# Side-chain swaps in a nanobody against a peptidase A2 domain-containing protein

Target, a peptidase A2 domain-containing protein from Candidatus Altarchaeota: MALTVRYKKGPKRVYRPYIEVVLCNEDKSKKVACLLDSGADTSFIPRAFAEYLNLNLSAEPEESKGVMGTFETVLSHMTIIVPKARPRIILPVVPVRVPVEDKFDPMFLIGRNGFFDKFEITFREHKREVKLKIVPKRAY

Starting nanobody, numbered sequentially along the chain: QVQLQESGGGLVQAGGSLRLSCAASGSISGFYSMTWYRQAPGKQREWVATMFSNGIELYASSVEGRFTLSRDNAKNTVYLQMNSLKPEDTAVYYCNLVVNGQKYWGQGTQVTVSS

In silico complex, binder last:
Amino acid sequence: MALTVRYKKGPKRVYRPYIEVVLCNEDKSKKVACLLDSGADTSFIPRAFAEYLNLNLSAEPEESKGVMGTFETVLSHMTIIVPKARPRIILPVVPVRVPVEDKFDPMFLIGRNGFFDKFEITFREHKREVKLKIVPKRAY
Amino acid sequence: QVQLQESGGGLVQAGGSLRLSCAASGSISGFYSMTWYRQAPGKQREWVATMFSNGIELYASSVEGRFTLSRDNAKNTVYLQMNSLKPEDTAVYYCNLVVNGQKYWGQGTQVTVSS
């Protein structure tokens, strides 16, 4: 089954492919709009959000490079739920990068690792839509 | 350049309430987040609550249900309403504003909760 989502106007008044997900770990969860970012290898959330979810942030910091410059991040994992997909999709243990400190605009990004390989994703820019179609585990 | 002034701290009996204010003296256009931290003597600074520019509010487990963030955009001020205060809430409370890639800190306001 497929989920079609209209783009939303982002912080700079540009329409972008945000999807509504529930990010969770243990007994903590929060619904948030995340940008589907095919240019990001790994998902990214702000430090304060990761702390709210009680993510394990004990890994060694690693240097990361982005549009905003170079900064340190810690690798962790979280569950992503796509509540509007039919059937509802639960992706456990999705890798996520968490900045050592929050410095820049809040970024809620869904990257490729642990998410994109579960879907065929179609960006229909002229309609400002993105479609997510579940890839069956036995599809090859 | 933004300067932050906390106010509203003081001495209160356990079970009481206080409202802290964090007023910004400059433009906060491009506002990203405002965060409250607290630090008791001899302890590490503790995250209390964060308000993101997109409307998301997060609370530490120790204060969830008792503390509430709010803001008045016309006054460039964020508030922390603290209800059902406990002696373990005693600390210096600091606000931190992130805007346009810069972090700003207030001087702190003392909250003391007597039993």

All structures and binding changes here were predicted by computer, not measured in the lab.

## Round 1

Modelling placed the swaps S33M (CDR1) and K103H (CDR3) far above the starting design, and both were kept. The start had no reliable binding pose. Now M33 rested against target D102, while H103 lay against target E101 and hydrogen-bonded to it and to the D102 backbone. Removing a positive charge near acidic residues might seem unhelpful, but histidine offers both hydrogen bonds and a flat ring. Neither swap was tested alone.

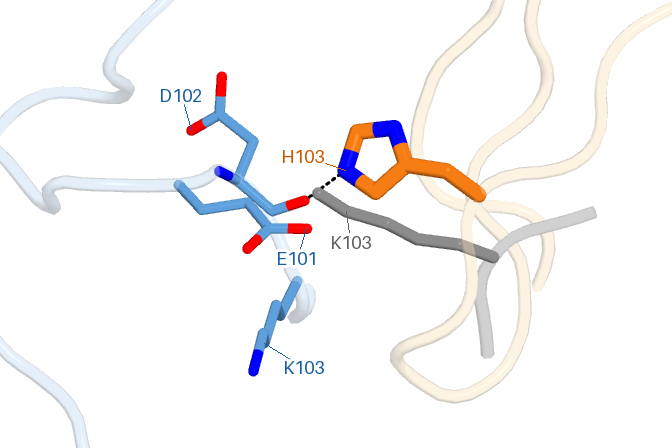
K103H beside target E101, D102 and K103, with the old side chain gray, the new one orange and the target's residues blue. Throughout, dashed lines are the polar contacts of just the one model drawn; the text counts only contacts that most of the models share.

## Round 2

With L58N in CDR2, binding was expected to weaken sharply, and the swap was dropped. Leucine had nestled against target K30, F49 and Y52, whereas asparagine left no dependable pose. A polar amide probably suits this patch of aromatic rings and lysine carbons poorly.

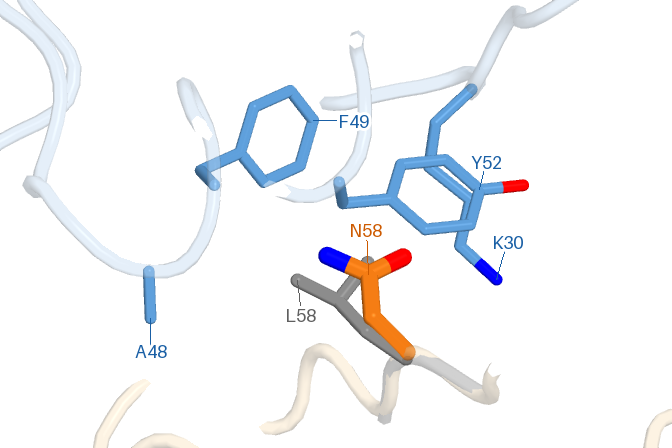
L58N, laid onto the earlier design's pose, with target K30, A48, F49 and Y52.

## Round 3

For F52Y (CDR2) with V98L (CDR3), the predicted verdict was weaker binding, so neither was kept. The binder's new tyrosine still met target P46, F49 and P106 and hydrogen-bonded to the F49 backbone, but lost F108. Residue 98 shifted from target K103 to D102, and binder G101 lost its backbone hydrogen bond with target K103. One new bond apparently did not repay these losses.

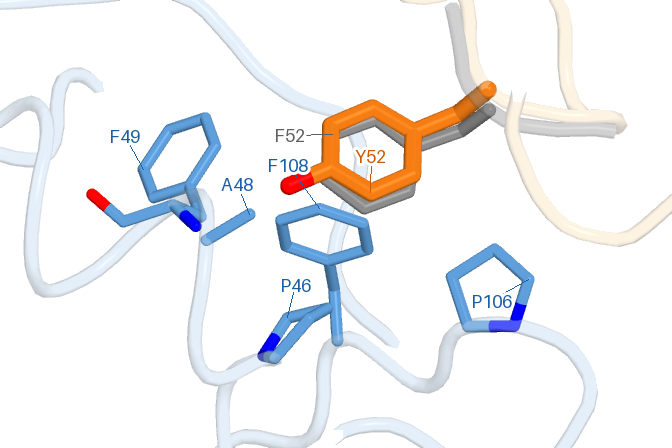
F52Y with target P46, A48, F49, P106 and F108.

## Round 4

V99M in CDR3 was predicted to outdo the best design so far and was carried forward. Valine had made no consistent contact, and the longer methionine only grazed target D105. So faint a contact hardly explains the gain.

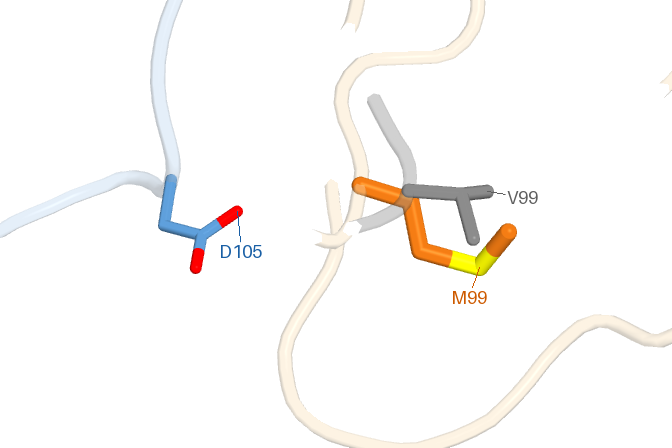
V99M and target D105, with the old binder laid onto the new pose.

## Round 5

With F31I and Y32W in CDR1 and G101N in CDR3, binding was expected to strengthen, and all three were kept. I31 retained phenylalanine's contacts with target P11 and P106 and added D105. W32, like tyrosine, only brushed target P106.

N101 preserved glycine's backbone hydrogen bond to target D105. Its side chain also settled against M68, F104 and D105 and bonded to the D105 backbone, a natural role for an amide. The gain belonged to the three swaps as a set.

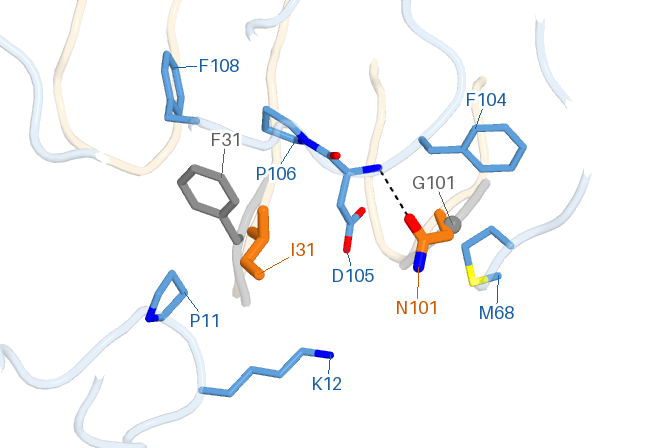
G101N and F31I with target P11, K12, M68, F104, D105, P106 and F108.

## Round 6

For I56L and L58M (CDR2) with N100E (CDR3), the forecast was much weaker binding, and all were discarded. L56 added target F108 to its K30, V32 and F49 contacts, M58 kept leucine's partners, and E100 kept the backbone bond to target D105. Binder E57 gained a backbone bond to target K30, while binder F52 lost target F49. These modest changes did not explain so large a drop.

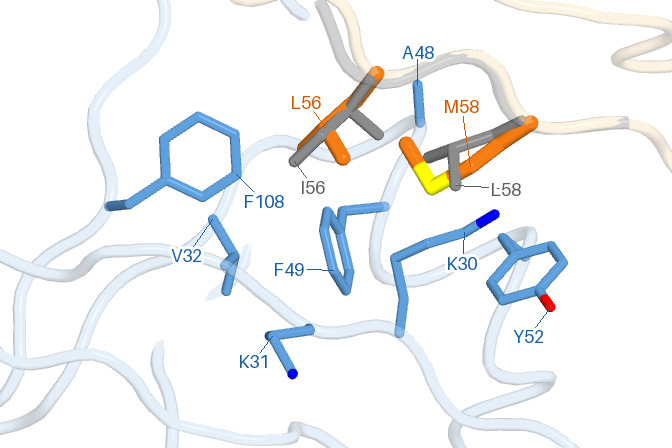
I56L and L58M with target K30, K31, V32, A48, F49, Y52 and F108.

## Round 7

Modelling put N54G and L58F (CDR2) with N101H (CDR3) far below the best design so far. G54 lost light contacts with target V32 and F108. H101 still hydrogen-bonded to target D105, but lost F104 and the bond to D105's backbone. F58 added target A48, and binder E57 bonded to K30, yet binder F52 and I56 both left target F49, and I56 left K30. The larger ring may have displaced its neighbours.

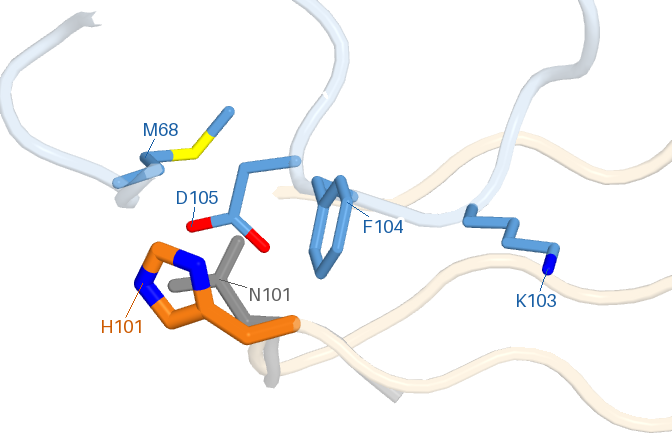
N101H with target M68, K103, F104 and D105.

## Round 8

With Y59L (CDR2) and V98F (CDR3), binding was expected to fall steeply. Y59 had only skimmed target Y52, while V98 had fitted against target D102, K103 and F104. The variant had no reliable pose. Phenylalanine may have been too large for valine's place, though Y59L could also have contributed.

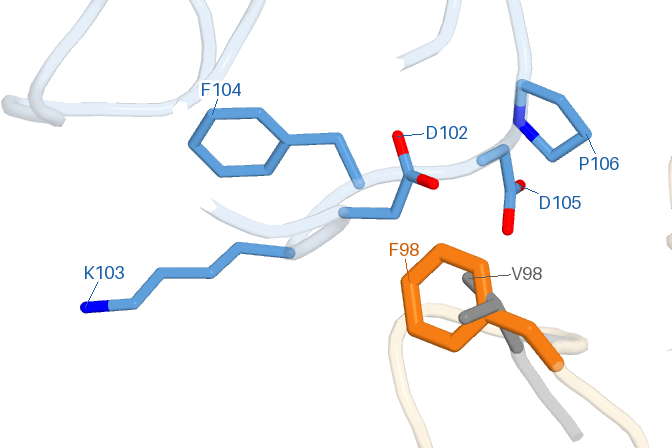
V98F with target D102, K103, F104, D105 and P106.

## Round 9

For N54L in CDR2, the computed verdict was weaker binding. Asparagine had lightly touched target V32 and F108, and leucine made no lasting contact. Nearby hydrophobic residues thus did not guarantee that a hydrophobic swap would engage them.

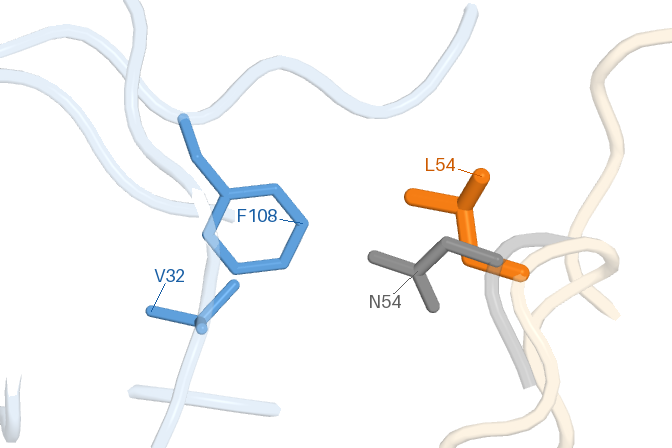
N54L with target V32 and F108.

## Round 10

The predictions placed I31F and W32D (CDR1) with N101E (CDR3) far beneath the best design so far. No trustworthy pose remained to show the former contacts around target P11, M68 and F104 to P106. Phenylalanine had served at binder position 31 before, so suspicion fell on the two new acids, which target D105 might repel.

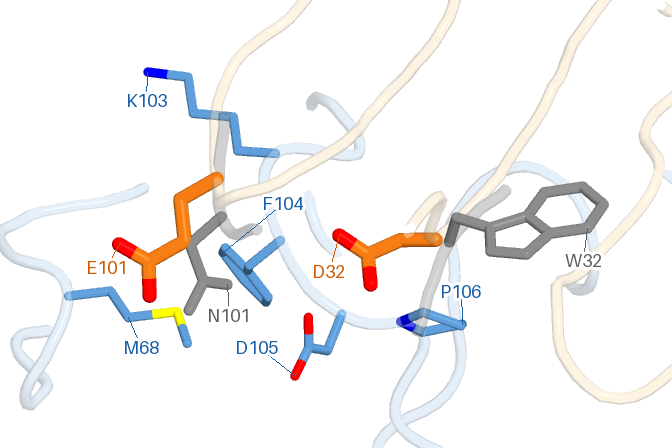
N101E and W32D with target M68, K103, F104, D105 and P106.

## Round 11

With I31A in CDR1, binding was expected to weaken greatly. Alanine lost all of isoleucine's contacts with target P11, D105 and P106. Binder W32 gained contacts with target F104, D105 and P106, but M33 lost P106 and framework W47 lost target A48 and E51. Position 31 seemed to need enough bulk to seat the wider interface.

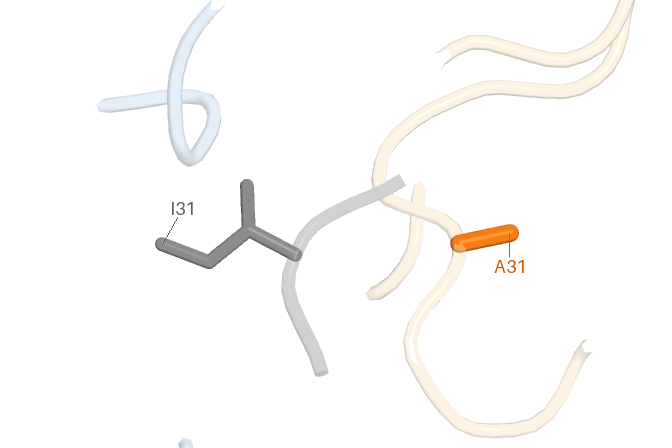
I31A, with the old binder laid onto the new pose and no target residue close enough to draw.

## Round 12

For L58S and Y59H (CDR2) with Q102R (CDR3), the prediction was far weaker binding. S58 kept only target Y52, losing K30 and F49. H59 still brushed Y52, R102 lost a faint contact with target K103, and binder H103 gained a bond to the target D102 backbone. The small, polar serine was a plausible cause, echoing L58N.

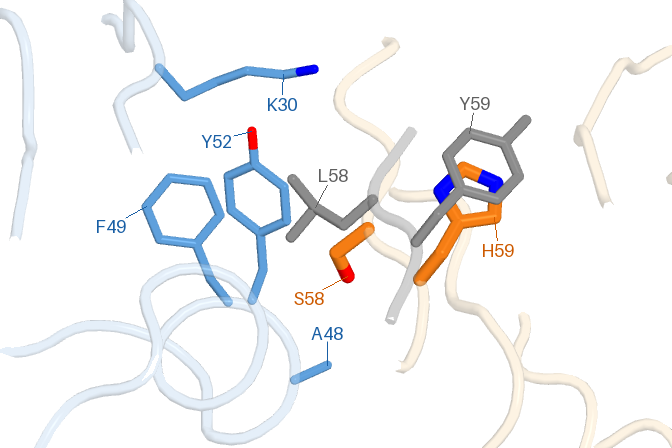
L58S and Y59H with target K30, A48, F49 and Y52.

## Round 13

Modelling placed L58V (CDR2) with M99L (CDR3) about level with the best design so far, which stayed in place. V58 lost target K30 but held F49 and Y52, and binder E57 gained a backbone bond to K30. L99 grazed target D105 as methionine had. Hydrophobic cover for the two rings appeared to matter more than side-chain contact with the lysine.

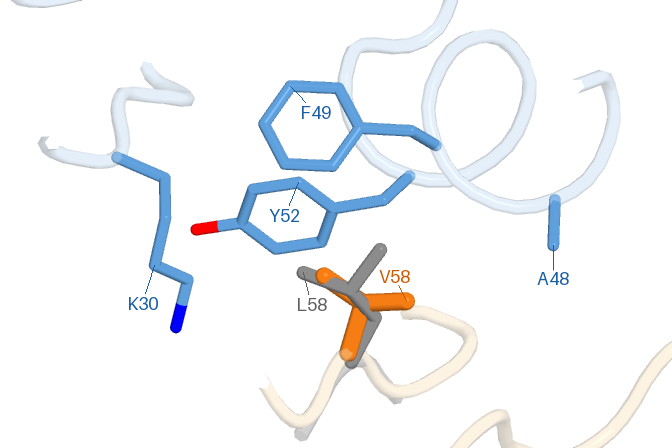
L58V with target K30, A48, F49 and Y52.

## Round 14

With N54D and L58I in CDR2, binding was expected to stay about the same, and neither was adopted. I58 traded target K30 for A48 while holding F49 and Y52. Binder E57 again bonded to K30, and I56 lost F49. D54 made no regular contact, which suggested that lost contact alone had not caused the N54L result; polarity may matter there.

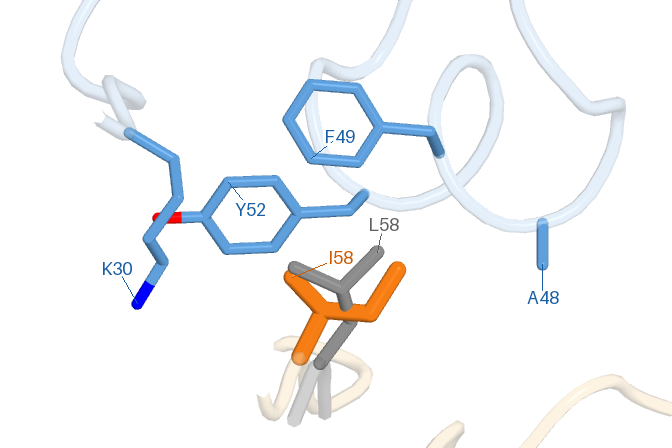
L58I with target K30, A48, F49 and Y52.

## Round 15

For I31Y and W32F (CDR1) with F52W (CDR2), the computed verdict was much weaker binding. Y31 reached only target P11, losing D105 and P106, while F32 still skimmed P106. W52 added target A48 to phenylalanine's contacts, but binder I56 lost target K30. The bigger side chains at 31 and 52 may have fitted less well.

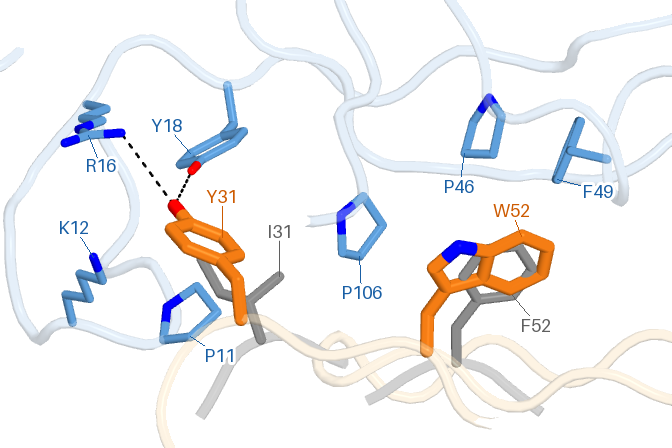
F52W and I31Y with target P11, K12, R16, Y18, P46, F49 and P106.

## Round 16

Modelling put I31Q (CDR1) with V98W and N101Y (CDR3) far behind the best design so far. All three original residues had gripped the target's D102 to P106 loop, and no credible pose survived their replacement. Crowding by two large rings, or polarity at position 31, could have been responsible.

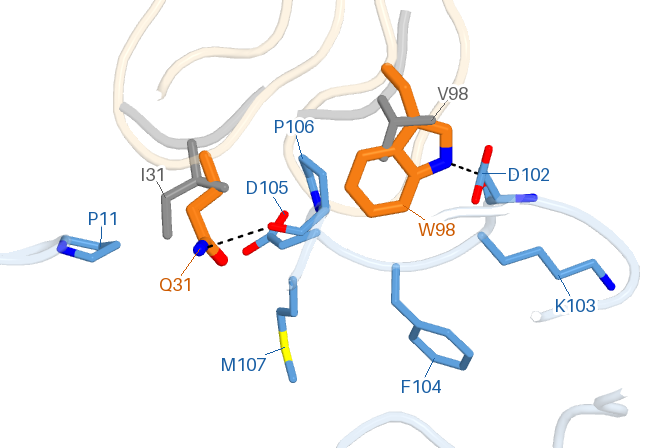
V98W and I31Q with target P11, D102, K103, F104, D105, P106 and M107.

## Round 17

With N101V in CDR3, binding was expected to drop sharply. Valine still met target M68 and F104 and kept its own backbone bond to D105. It lost asparagine's snug fit against D105 and the side-chain bond to that residue's backbone. Since glycine had once served here, valine's branched shape may also have hurt.

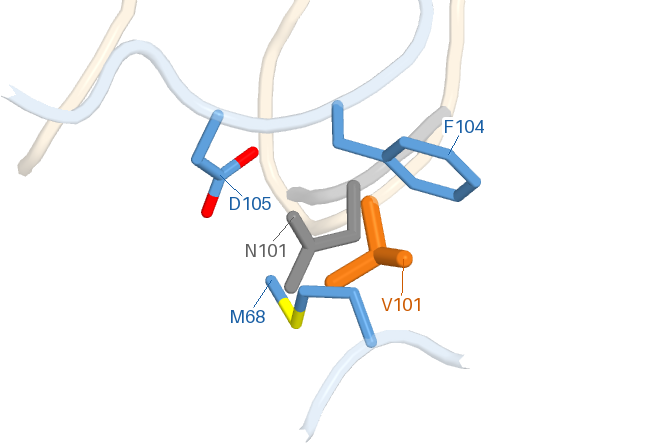
N101V with target M68, F104 and D105.

## What the predictions favor

The best design overall came from round 5 and carried F31I, Y32W, S33M, V99M, G101N and K103H. It had a confident pose and was predicted to bind far better than the start.

Final nanobody: QVQLQESGGGLVQAGGSLRLSCAASGSISGIWMMTWYRQAPGKQREWVATMFSNGIELYASSVEGRFTLSRDNAKNTVYLQMNSLKPEDTAVYYCNLVMNNQHYWGQGTQVTVSS

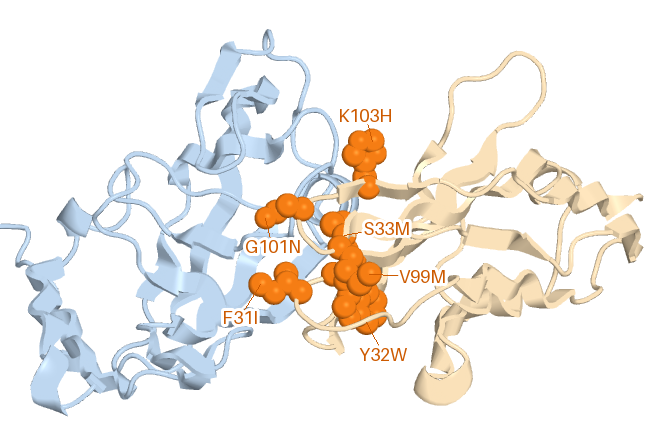
The final complex, with the target pale blue, the binder pale orange and side chains that differ from the start as orange spheres.

On the target's A48 to Y52 helix and nearby residues, the predictions favor hydrophobic cover. Binder F52 lay against target P46, F49, P106 and F108, supported on this face by W47, T50 and I56. Position 58 suited a branched aliphatic side chain: leucine, or apparently valine or isoleucine. At the edge, framework S61 hydrogen-bonded to target K28 and E64 formed a salt bridge with it, though neither was varied.

On the target's D102 to P106 loop, the predictions favor close fit and hydrogen bonds: a substantial hydrophobic residue such as isoleucine at binder position 31, compact valine at 98, and asparagine at 101, with the backbones of 100 and 101 bonding to target D105. Binder M33 and H103 arrived with the first reliable pose and ended against target D102 and P106, and target K103, respectively. Methionine was preferred to valine at 99.

Single swaps argue against asparagine at 58, alanine at 31, valine at 101 and, less strongly, leucine at 54. Larger residues at 52 or 98 and new acids near target D105 also look unfavorable, but were only tried alongside other swaps.